# Residue replacements in a minibinder against an archaeal DUF86 protein

The target is a DUF86 domain-containing protein from Archaea.

Target sequence: MNLKDLIREVIERGIYYEGAIILKSLAEKLHDIEKGEGDCGIIEAFEIGLLLGSLRNHLFYDEYIKLENLVLDSIEKCLLRKK

Starting binder, the first reference for comparison: MSAEEVAEILKTFKAAKVFADALAAVRYRGRGLTDEQRAEILRNLERRLEEIKREVVEALRRQ

Predicted structure:
Amino acid sequence: MNLKDLIREVIERGIYYEGAIILKSLAEKLHDIEKGEGDCGIIEAFEIGLLLGSLRNHLFYDEYIKLENLVLDSIEKCLLRKK
Amino acid sequence: MSAEEVAEILKTFKAAKVFADALAAVRYRGRGLTDEQRAEILRNLERRLEEIKREVVEALRRQ
């Protein structure tokens, strides 16, 4: 499952406005990384972690674990490109 | 990028995630707390978050 499909499913089942804003912010950061315009240094990793952790209350456990794995995959891919 | 730098980045991500989860748990679920106790704990956690942010910036400057 990719990030777009996960976000669509979460929005369609219903999520509070606050959670939708946080999810959108996280998605934008991951999109920037994917485009090669984002950074995956220590400050960006800190900010991404804060956004993901803030979503725990807004997601079902299985959705949260899926999102966490997608986030980790994005960070790891970014770090490999910087080698 | 060294293995130490990669480890520090991943450690920082995980620490921030855990901390944000704790803040949310107190803010929205605060079981067994009065409103006053919850507000005090949230202020302390937010202050601690700002301290951690400063520590991260300082660590970057030393590299």
């Amino acid at each position: 499952m990719n990030l777009k499909d996960l976000i669509r499913e979460v929005i369609e089942r219903g999520i509070y406005y606050e959670g939708a804003i946080i999810l959108k912010s996280l998605a934008e950061k991951l999109h920037d990384i994917e485009k090669g315009e984002g950074d995956c240094g220590i400050i960006e990793a800190f900010e991404i972690g804060l956004l993901l952790g803030s979503l725990r209350n807004h997601l079902f456990y299985d959705e949260y674990i899926k999102l966490e794995n997608l986030v980790l995959d994005s960070i790891e891919k970014c770090l490999l490109r910087k080698k | 990028m060294s293995a130490e730098e990669v480890a520090e980045i991943l450690k920082t991500f995980k620490a921030a995630k855990v901390f944000a989860d704790a803040l949310a748990a107190v803010r929205y679920r605060g079981r067994g707390l009065t409103d006053e106790q919850r507000a005090e704990i949230l202020r302390n956690l937010e202050r601690r978050l700002e301290e951690i942010k400063r520590e991260v910036v300082e660590a970057l400057r030393r590299q």

Every structure and binding effect described here is a computational prediction, not a measurement.

## Step 1: R38K

Binder R38, on helix 2, makes no lasting contact with the target. Relative to the reference, R38K is predicted to leave the association essentially unaltered. The lysine is no more engaged than the arginine, as suits a charge-preserving exchange away from the interface. The reference stays unchanged.

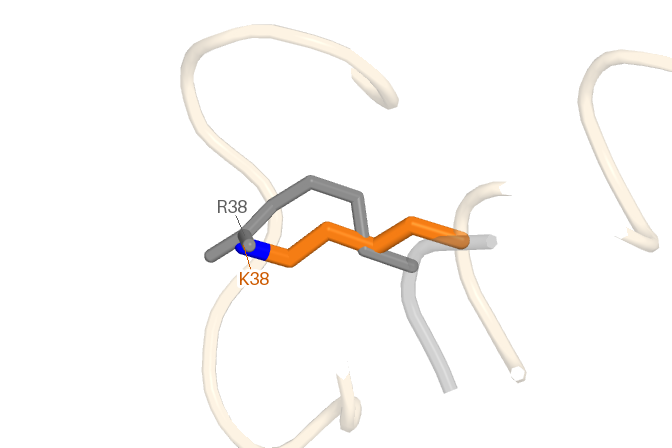
R38K, with the old side chain gray and the new one orange; target residues, blue in other close-ups, are too distant to be drawn. These views use one predicted model apiece and draw its polar contacts as dashes; the text follows the consensus of the predictions, so the two can differ.

## Step 2: I9L and F13M

On binder helix 1, I9 touches target G41, I42 and L79, while F13 sits among target A45, I48, G49, L52, V71, L72 and I75. In terms of predicted binding, I9L with F13M makes the binder inferior to the reference. No reliable bound arrangement emerges, and the pair is dropped. Flexible methionine may fill this hydrophobic pocket less well than a ring, although I9L could also contribute.

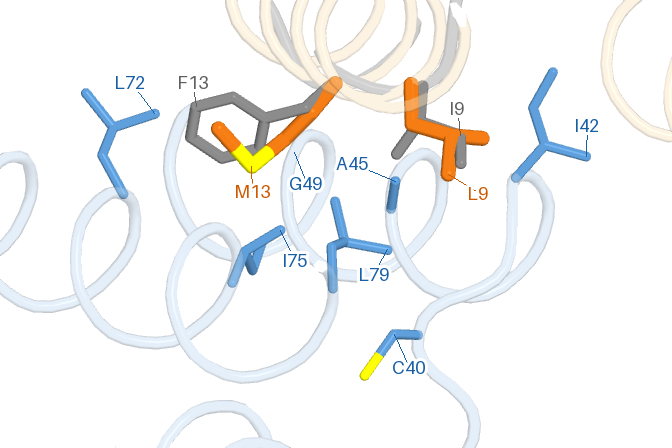
F13M and I9L with target C40, I42, A45, G49, L72, I75 and L79.

## Step 3: A24G

Binder A24, on helix 1, only grazes target N57. For the binder carrying A24G, the modelled association is favored over the reference. Glycine grazes the same residue, so the contacts do not explain the gain; losing the methyl group may let the helix settle more easily against the target. This variant becomes the reference.

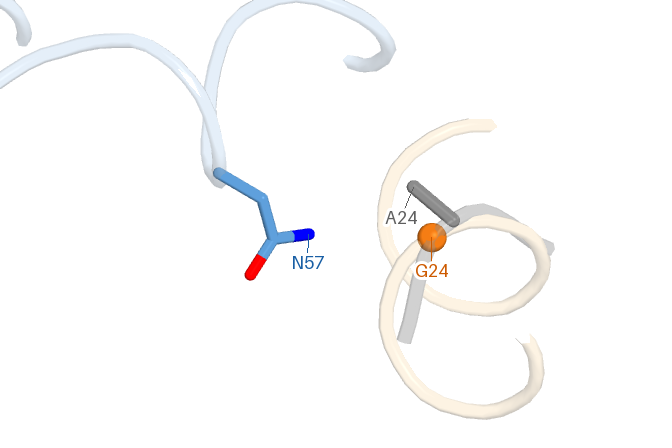
A24G beside target N57.

## Step 4: A25S and A59I

Binder A25, on helix 1, lightly brushes target N57, and A59, on helix 2, has no steady partner. Once A25S and A59I are made, the computed interaction is strengthened. S25 remains peripheral, but I59 reaches target I42, and binder A20 gains contact with target S54. The added hydrophobic contact is a plausible cause, though neither replacement is tested alone. Both are carried forward.

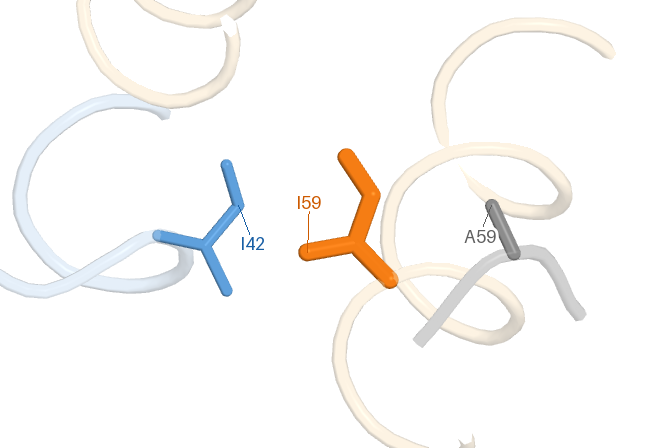
A59I beside target I42, with the old binder laid onto the new pose.

## Step 5: V6L and D21P

On binder helix 1, V6 just reaches target L79, and D21 rests against target R56. The variant with V6L and D21P shows a large loss of predicted affinity. It cannot be placed reliably and is discarded. Proline is the likelier cause, since it lacks the backbone amide hydrogen that a helix uses for hydrogen bonding, but its effect is not isolated.

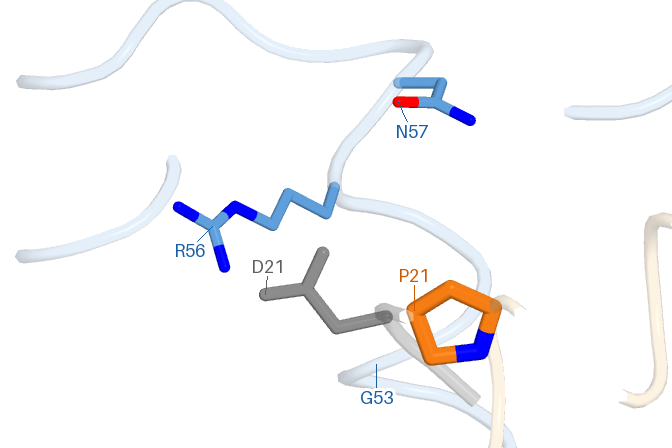
D21P with target G53, R56 and N57.

## Step 6: A16W and A20E

Binder A16 lies against target F46, G49 and L50, and A20, one turn along helix 1, against target L50, G53 and S54. Together, A16W and A20E seem to diminish predicted affinity sharply. The complex loses its well-defined arrangement, and neither is kept. Both alanines face target glycines, which let helices approach closely, so larger side chains probably have no room.

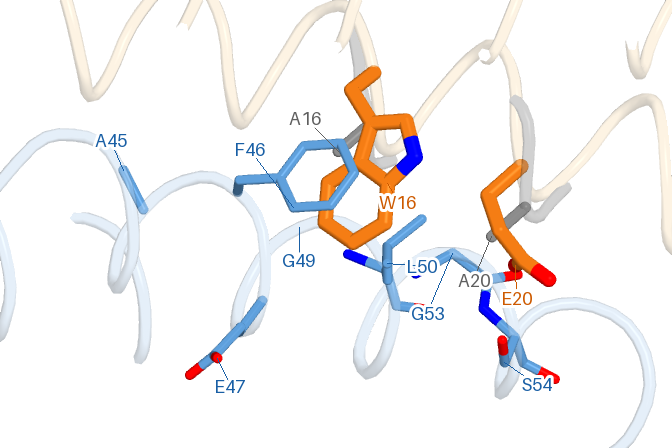
A16W and A20E laid onto the earlier design's pose, with target residues including F46, G49, L50, G53 and S54.

## Step 7: F13H and L49A

Binder F13 occupies the hydrophobic pocket that includes target L52 and I75, while L49, on binder helix 2, touches target F46. Relative to the reference, F13H with L49A greatly weakens the computed association. No dependable placement is found, and the reference stands. Burying polar histidine is probably costly, and shortening L49 may uncover target F46; the two effects cannot be separated.

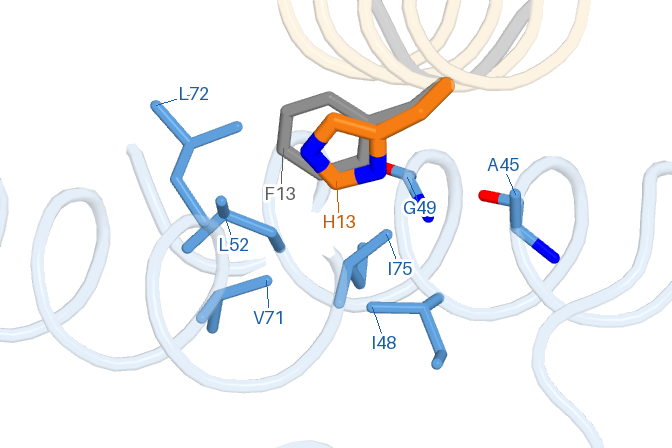
F13H among target A45, I48, G49, L52, V71, L72 and I75.

## Step 8: K53R and V56A

On binder helix 2, K53 has no steady target contact in the current reference, and V56 touches target I42. In terms of predicted binding, K53R with V56A makes the binder far superior to the reference.

R53 lies against target F46, and A56 still reaches target I42. Binder L49 and V57 gain contacts with target L50 and I43, respectively, while binder A16 loses target L50 and binder A20 loses target S54. Arginine's flat guanidinium group suits an aromatic neighbor, and the smaller alanine may let helix 2 sit closer. Either or both could account for the gain, and both enter the reference.

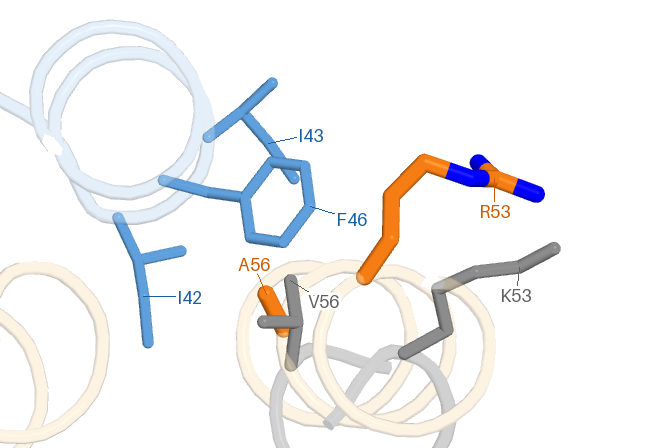
V56A and K53R with target I42, I43 and F46.

## Step 9: E8R and A16L

On binder helix 1, E8 skims target I42, and A16 meets target F46 and G49. Once E8R and A16L are made, the predicted interaction is severely undermined. The binder's position becomes uncertain, and the pair is set aside. Even leucine may be too large opposite target G49, although the charge reversal at binder position 8 could share responsibility.

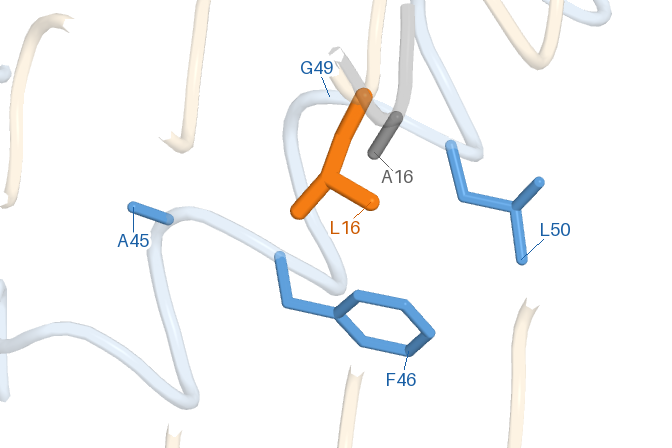
A16L with target A45, F46, G49 and L50.

## Step 10: M1W and A20L

Binder M1, in the N-terminal loop, touches target L79 and K82, while A20 faces target L50 and G53. The variant with M1W and A20L shows a steep loss of predicted affinity. It has no trustworthy pose and is not retained. Hydrophobic leucine, like charged glutamate before it, accompanies a large loss, which suggests a size limit at position 20, though M1W may also matter.

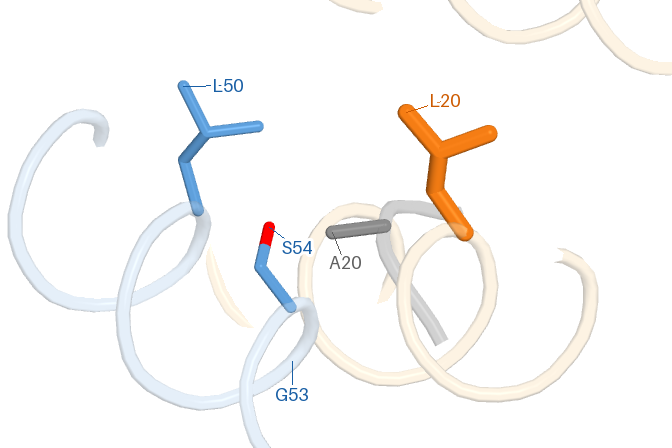
A20L laid onto the earlier design's pose, with target L50, G53 and S54.

## Step 11: L10I and A56S

Binder L10, on helix 1, contacts target L79, and A56, on helix 2, contacts target I42. L10I with A56S seems to diminish predicted affinity. I10 touches target L72 instead, S56 stays against target I42, and binder Y28 no longer rests on target N57. Branching nearer the backbone may alter the fit at position 10, or a hydroxyl may suit the nonpolar target I42 poorly. Neither replacement is kept.

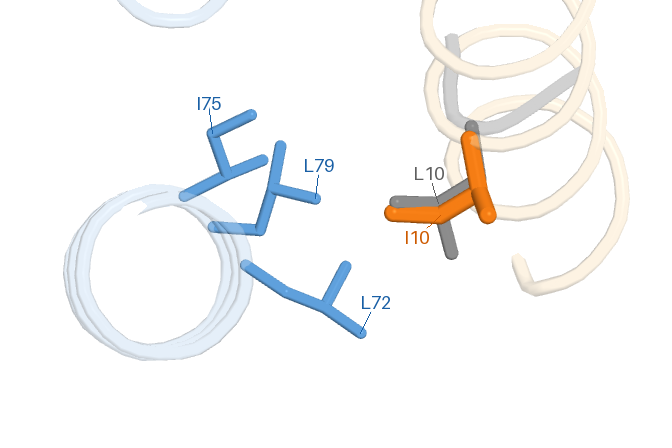
L10I with target L72, I75 and L79.

## Step 12: I52W

Binder I52, on helix 2, rests against target F46. Relative to the reference, I52W is predicted to weaken the association greatly. Tryptophan keeps that contact and binder A16 regains target L50, but binder I59 loses target I42. The bulky ring probably disturbs the seating of helix 2, and isoleucine is retained.

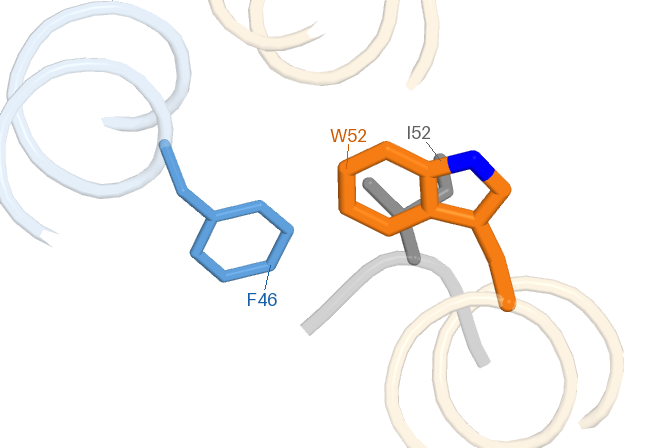
I52W beside target F46.

## Step 13: Y28F and A56G

Binder Y28, on helix 1, hydrogen-bonds to target E18 and touches target N57, while binder A56 meets target I42. In terms of modelled binding, Y28F with A56G makes the binder far inferior to the reference.

F28 still touches target N57 but lacks the hydroxyl for the hydrogen bond. G56 scarcely reaches target I42, where binder L60 takes over from I59, and binder A16 regains target L50. The missing bond, the thinner packing and glycine's low helix propensity could each contribute. The pair is dropped.

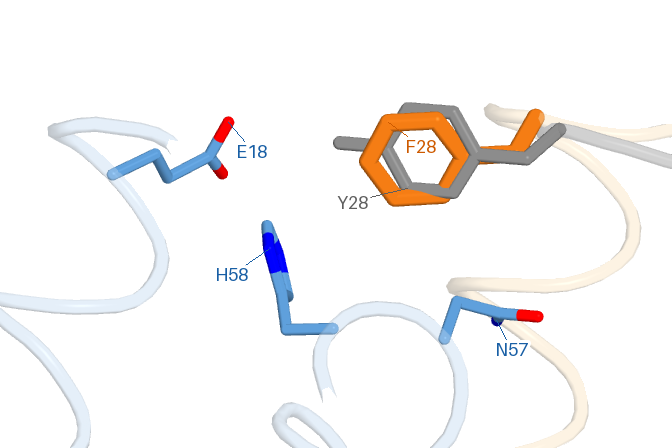
Y28F with target E18, N57 and H58.

## Step 14: I52V

Binder I52 is one of the helix 2 residues surrounding target F46. For the binder carrying I52V, the predicted association is roughly on par with the reference. Valine maintains the contact, so a slightly smaller aliphatic side chain apparently suffices where tryptophan is too bulky. The reference keeps I52.

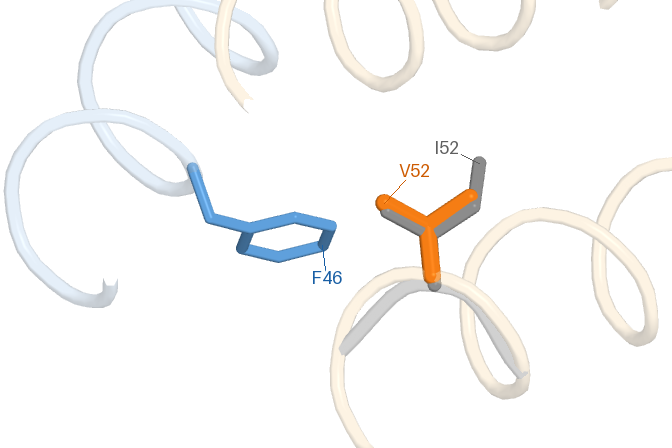
I52V beside target F46.

## Step 15: A16W and R29P

On binder helix 1, A16 meets target F46 and G49, while R29 hydrogen-bonds to target N57 and lies near the similarly charged target R56. Once A16W and R29P are made, the computed interaction is strongly undermined. No convincing complex results, and both are rejected. Any relief of charge repulsion is presumably outweighed by crowding at position 16, or by proline straining the helix and removing the hydrogen bond.

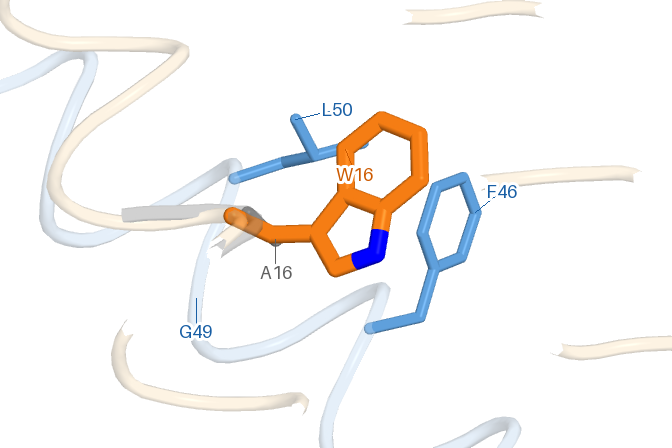
A16W with target F46, G49 and L50.

## Step 16: A20P

Binder A20 sits within helix 1, against target L50 and G53. The A20P variant shows a large loss of predicted affinity. Its placement is unresolved, and alanine stays. This lone replacement shows that position 20 is sensitive in its own right, probably because proline distorts the helix where it fits tightly against the target.

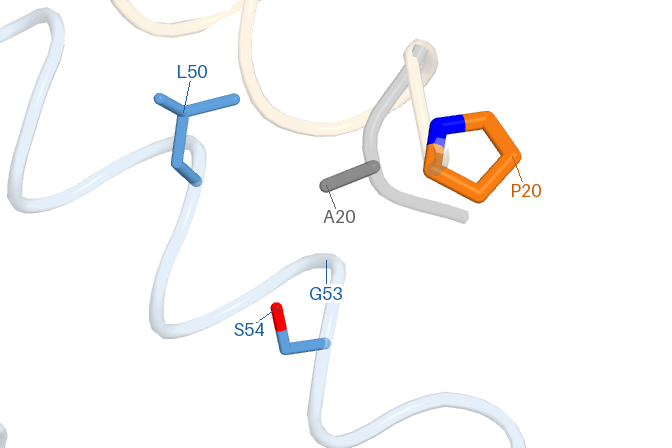
A20P with target L50, G53 and S54.

## Step 17: K17L and R53Q

Binder K17, on helix 1, lies along target G49 and L52 and forms a salt bridge with target E68; binder R53 touches target F46. K17L with R53Q seems to diminish predicted affinity greatly.

L17 contacts target G49, L52 and G53 but cannot form the salt bridge, and Q53 has no steady partner. The binder shifts, and its T12, R29 and L49 lose their links to target I42, N57 and F46, respectively. New contacts, including a salt bridge from binder D21 to target R56, apparently fail to compensate. Either lost basic side chain may matter, and the reference keeps both.

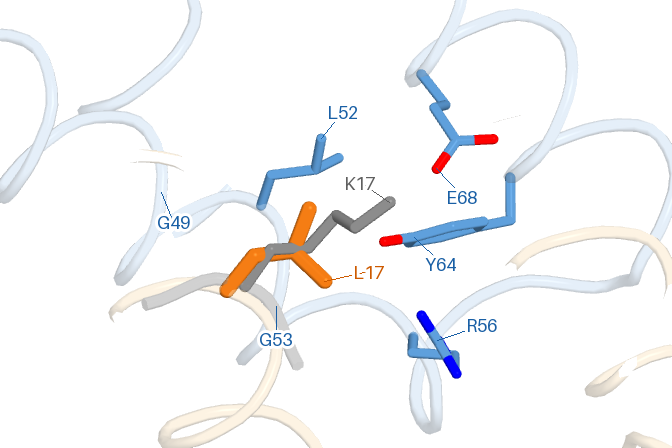
K17L with target G49, L52, G53, R56, Y64 and E68.

## Step 18: M1L and K17I

Binder M1 touches target L79 and K82, and binder K17 pairs with target E68. Relative to the reference, M1L with K17I weakens the modelled association. L1 retains only target K82, while I17 meets target G49, L52 and G53 without the salt bridge.

The pose again shifts: among other changes, binder D21 pairs with target R56, binder F13 loses target A45, and binder R29 loses its hydrogen bond. Similar shifts with two aliphatic residues at position 17 suggest that the lysine's salt bridge helps hold helix 1 in register. The variant is not adopted.

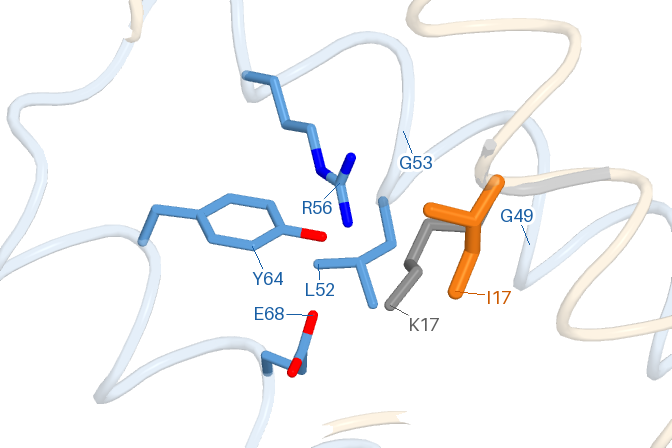
K17I with target G49, L52, G53, R56, Y64 and E68.

## Step 19: A16W and G24A

On binder helix 1, A16 faces target F46 and G49, and G24 grazes target N57. In terms of predicted binding, A16W with G24A makes the binder far inferior to the reference. No reliable pose remains, and neither is kept. G24A undoes an earlier gain, but every variant that enlarges A16 loses its pose, so crowding there is the likelier main cause.

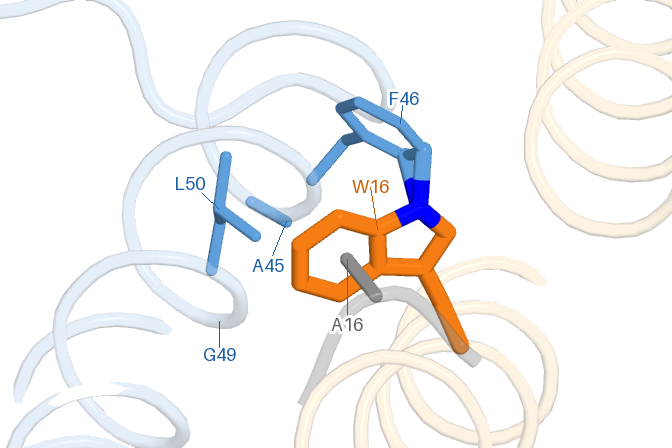
A16W with target A45, F46, G49 and L50.

## The resulting design: A24G, A25S, K53R, V56A and A59I

The best design is the reference established in step 8. It is predicted to bind far better than the starting binder, and its interface is modelled with confidence.

Final sequence: MSAEEVAEILKTFKAAKVFADALGSVRYRGRGLTDEQRAEILRNLERRLEEIRREAVEILRRQ

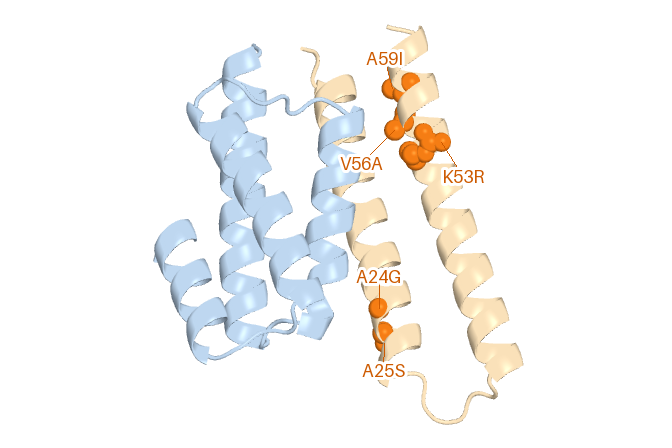
The whole final complex, with the target pale blue, the binder pale orange and side chains that differ from the start as orange spheres.

## What the target wants from a binder

On binder helix 1, the predictions favor phenylalanine at position 13 in the target's hydrophobic pocket, supported by I9 and L10 against target L79. They favor alanine at 16 and 20, opposite target G49 and G53, and glycine over alanine at 24. Polar links appear to set the register: binder K17 to target E68, binder Y28 to target E18, and binder R29 to target N57.

On helix 2, they favor surrounding target F46 with leucine at 49, isoleucine or valine at 52 and arginine at 53, and meeting target I42 with alanine at 56 and isoleucine at 59.

Most of these preferences are inferred from paired replacements. With that caution, the predictions argue against larger side chains at binder positions 16 and 20, tryptophan at 52, proline within helix 1, polar residues at 13 and 56, glycine at 56, and removing the charge of K17 or the hydroxyl of Y28.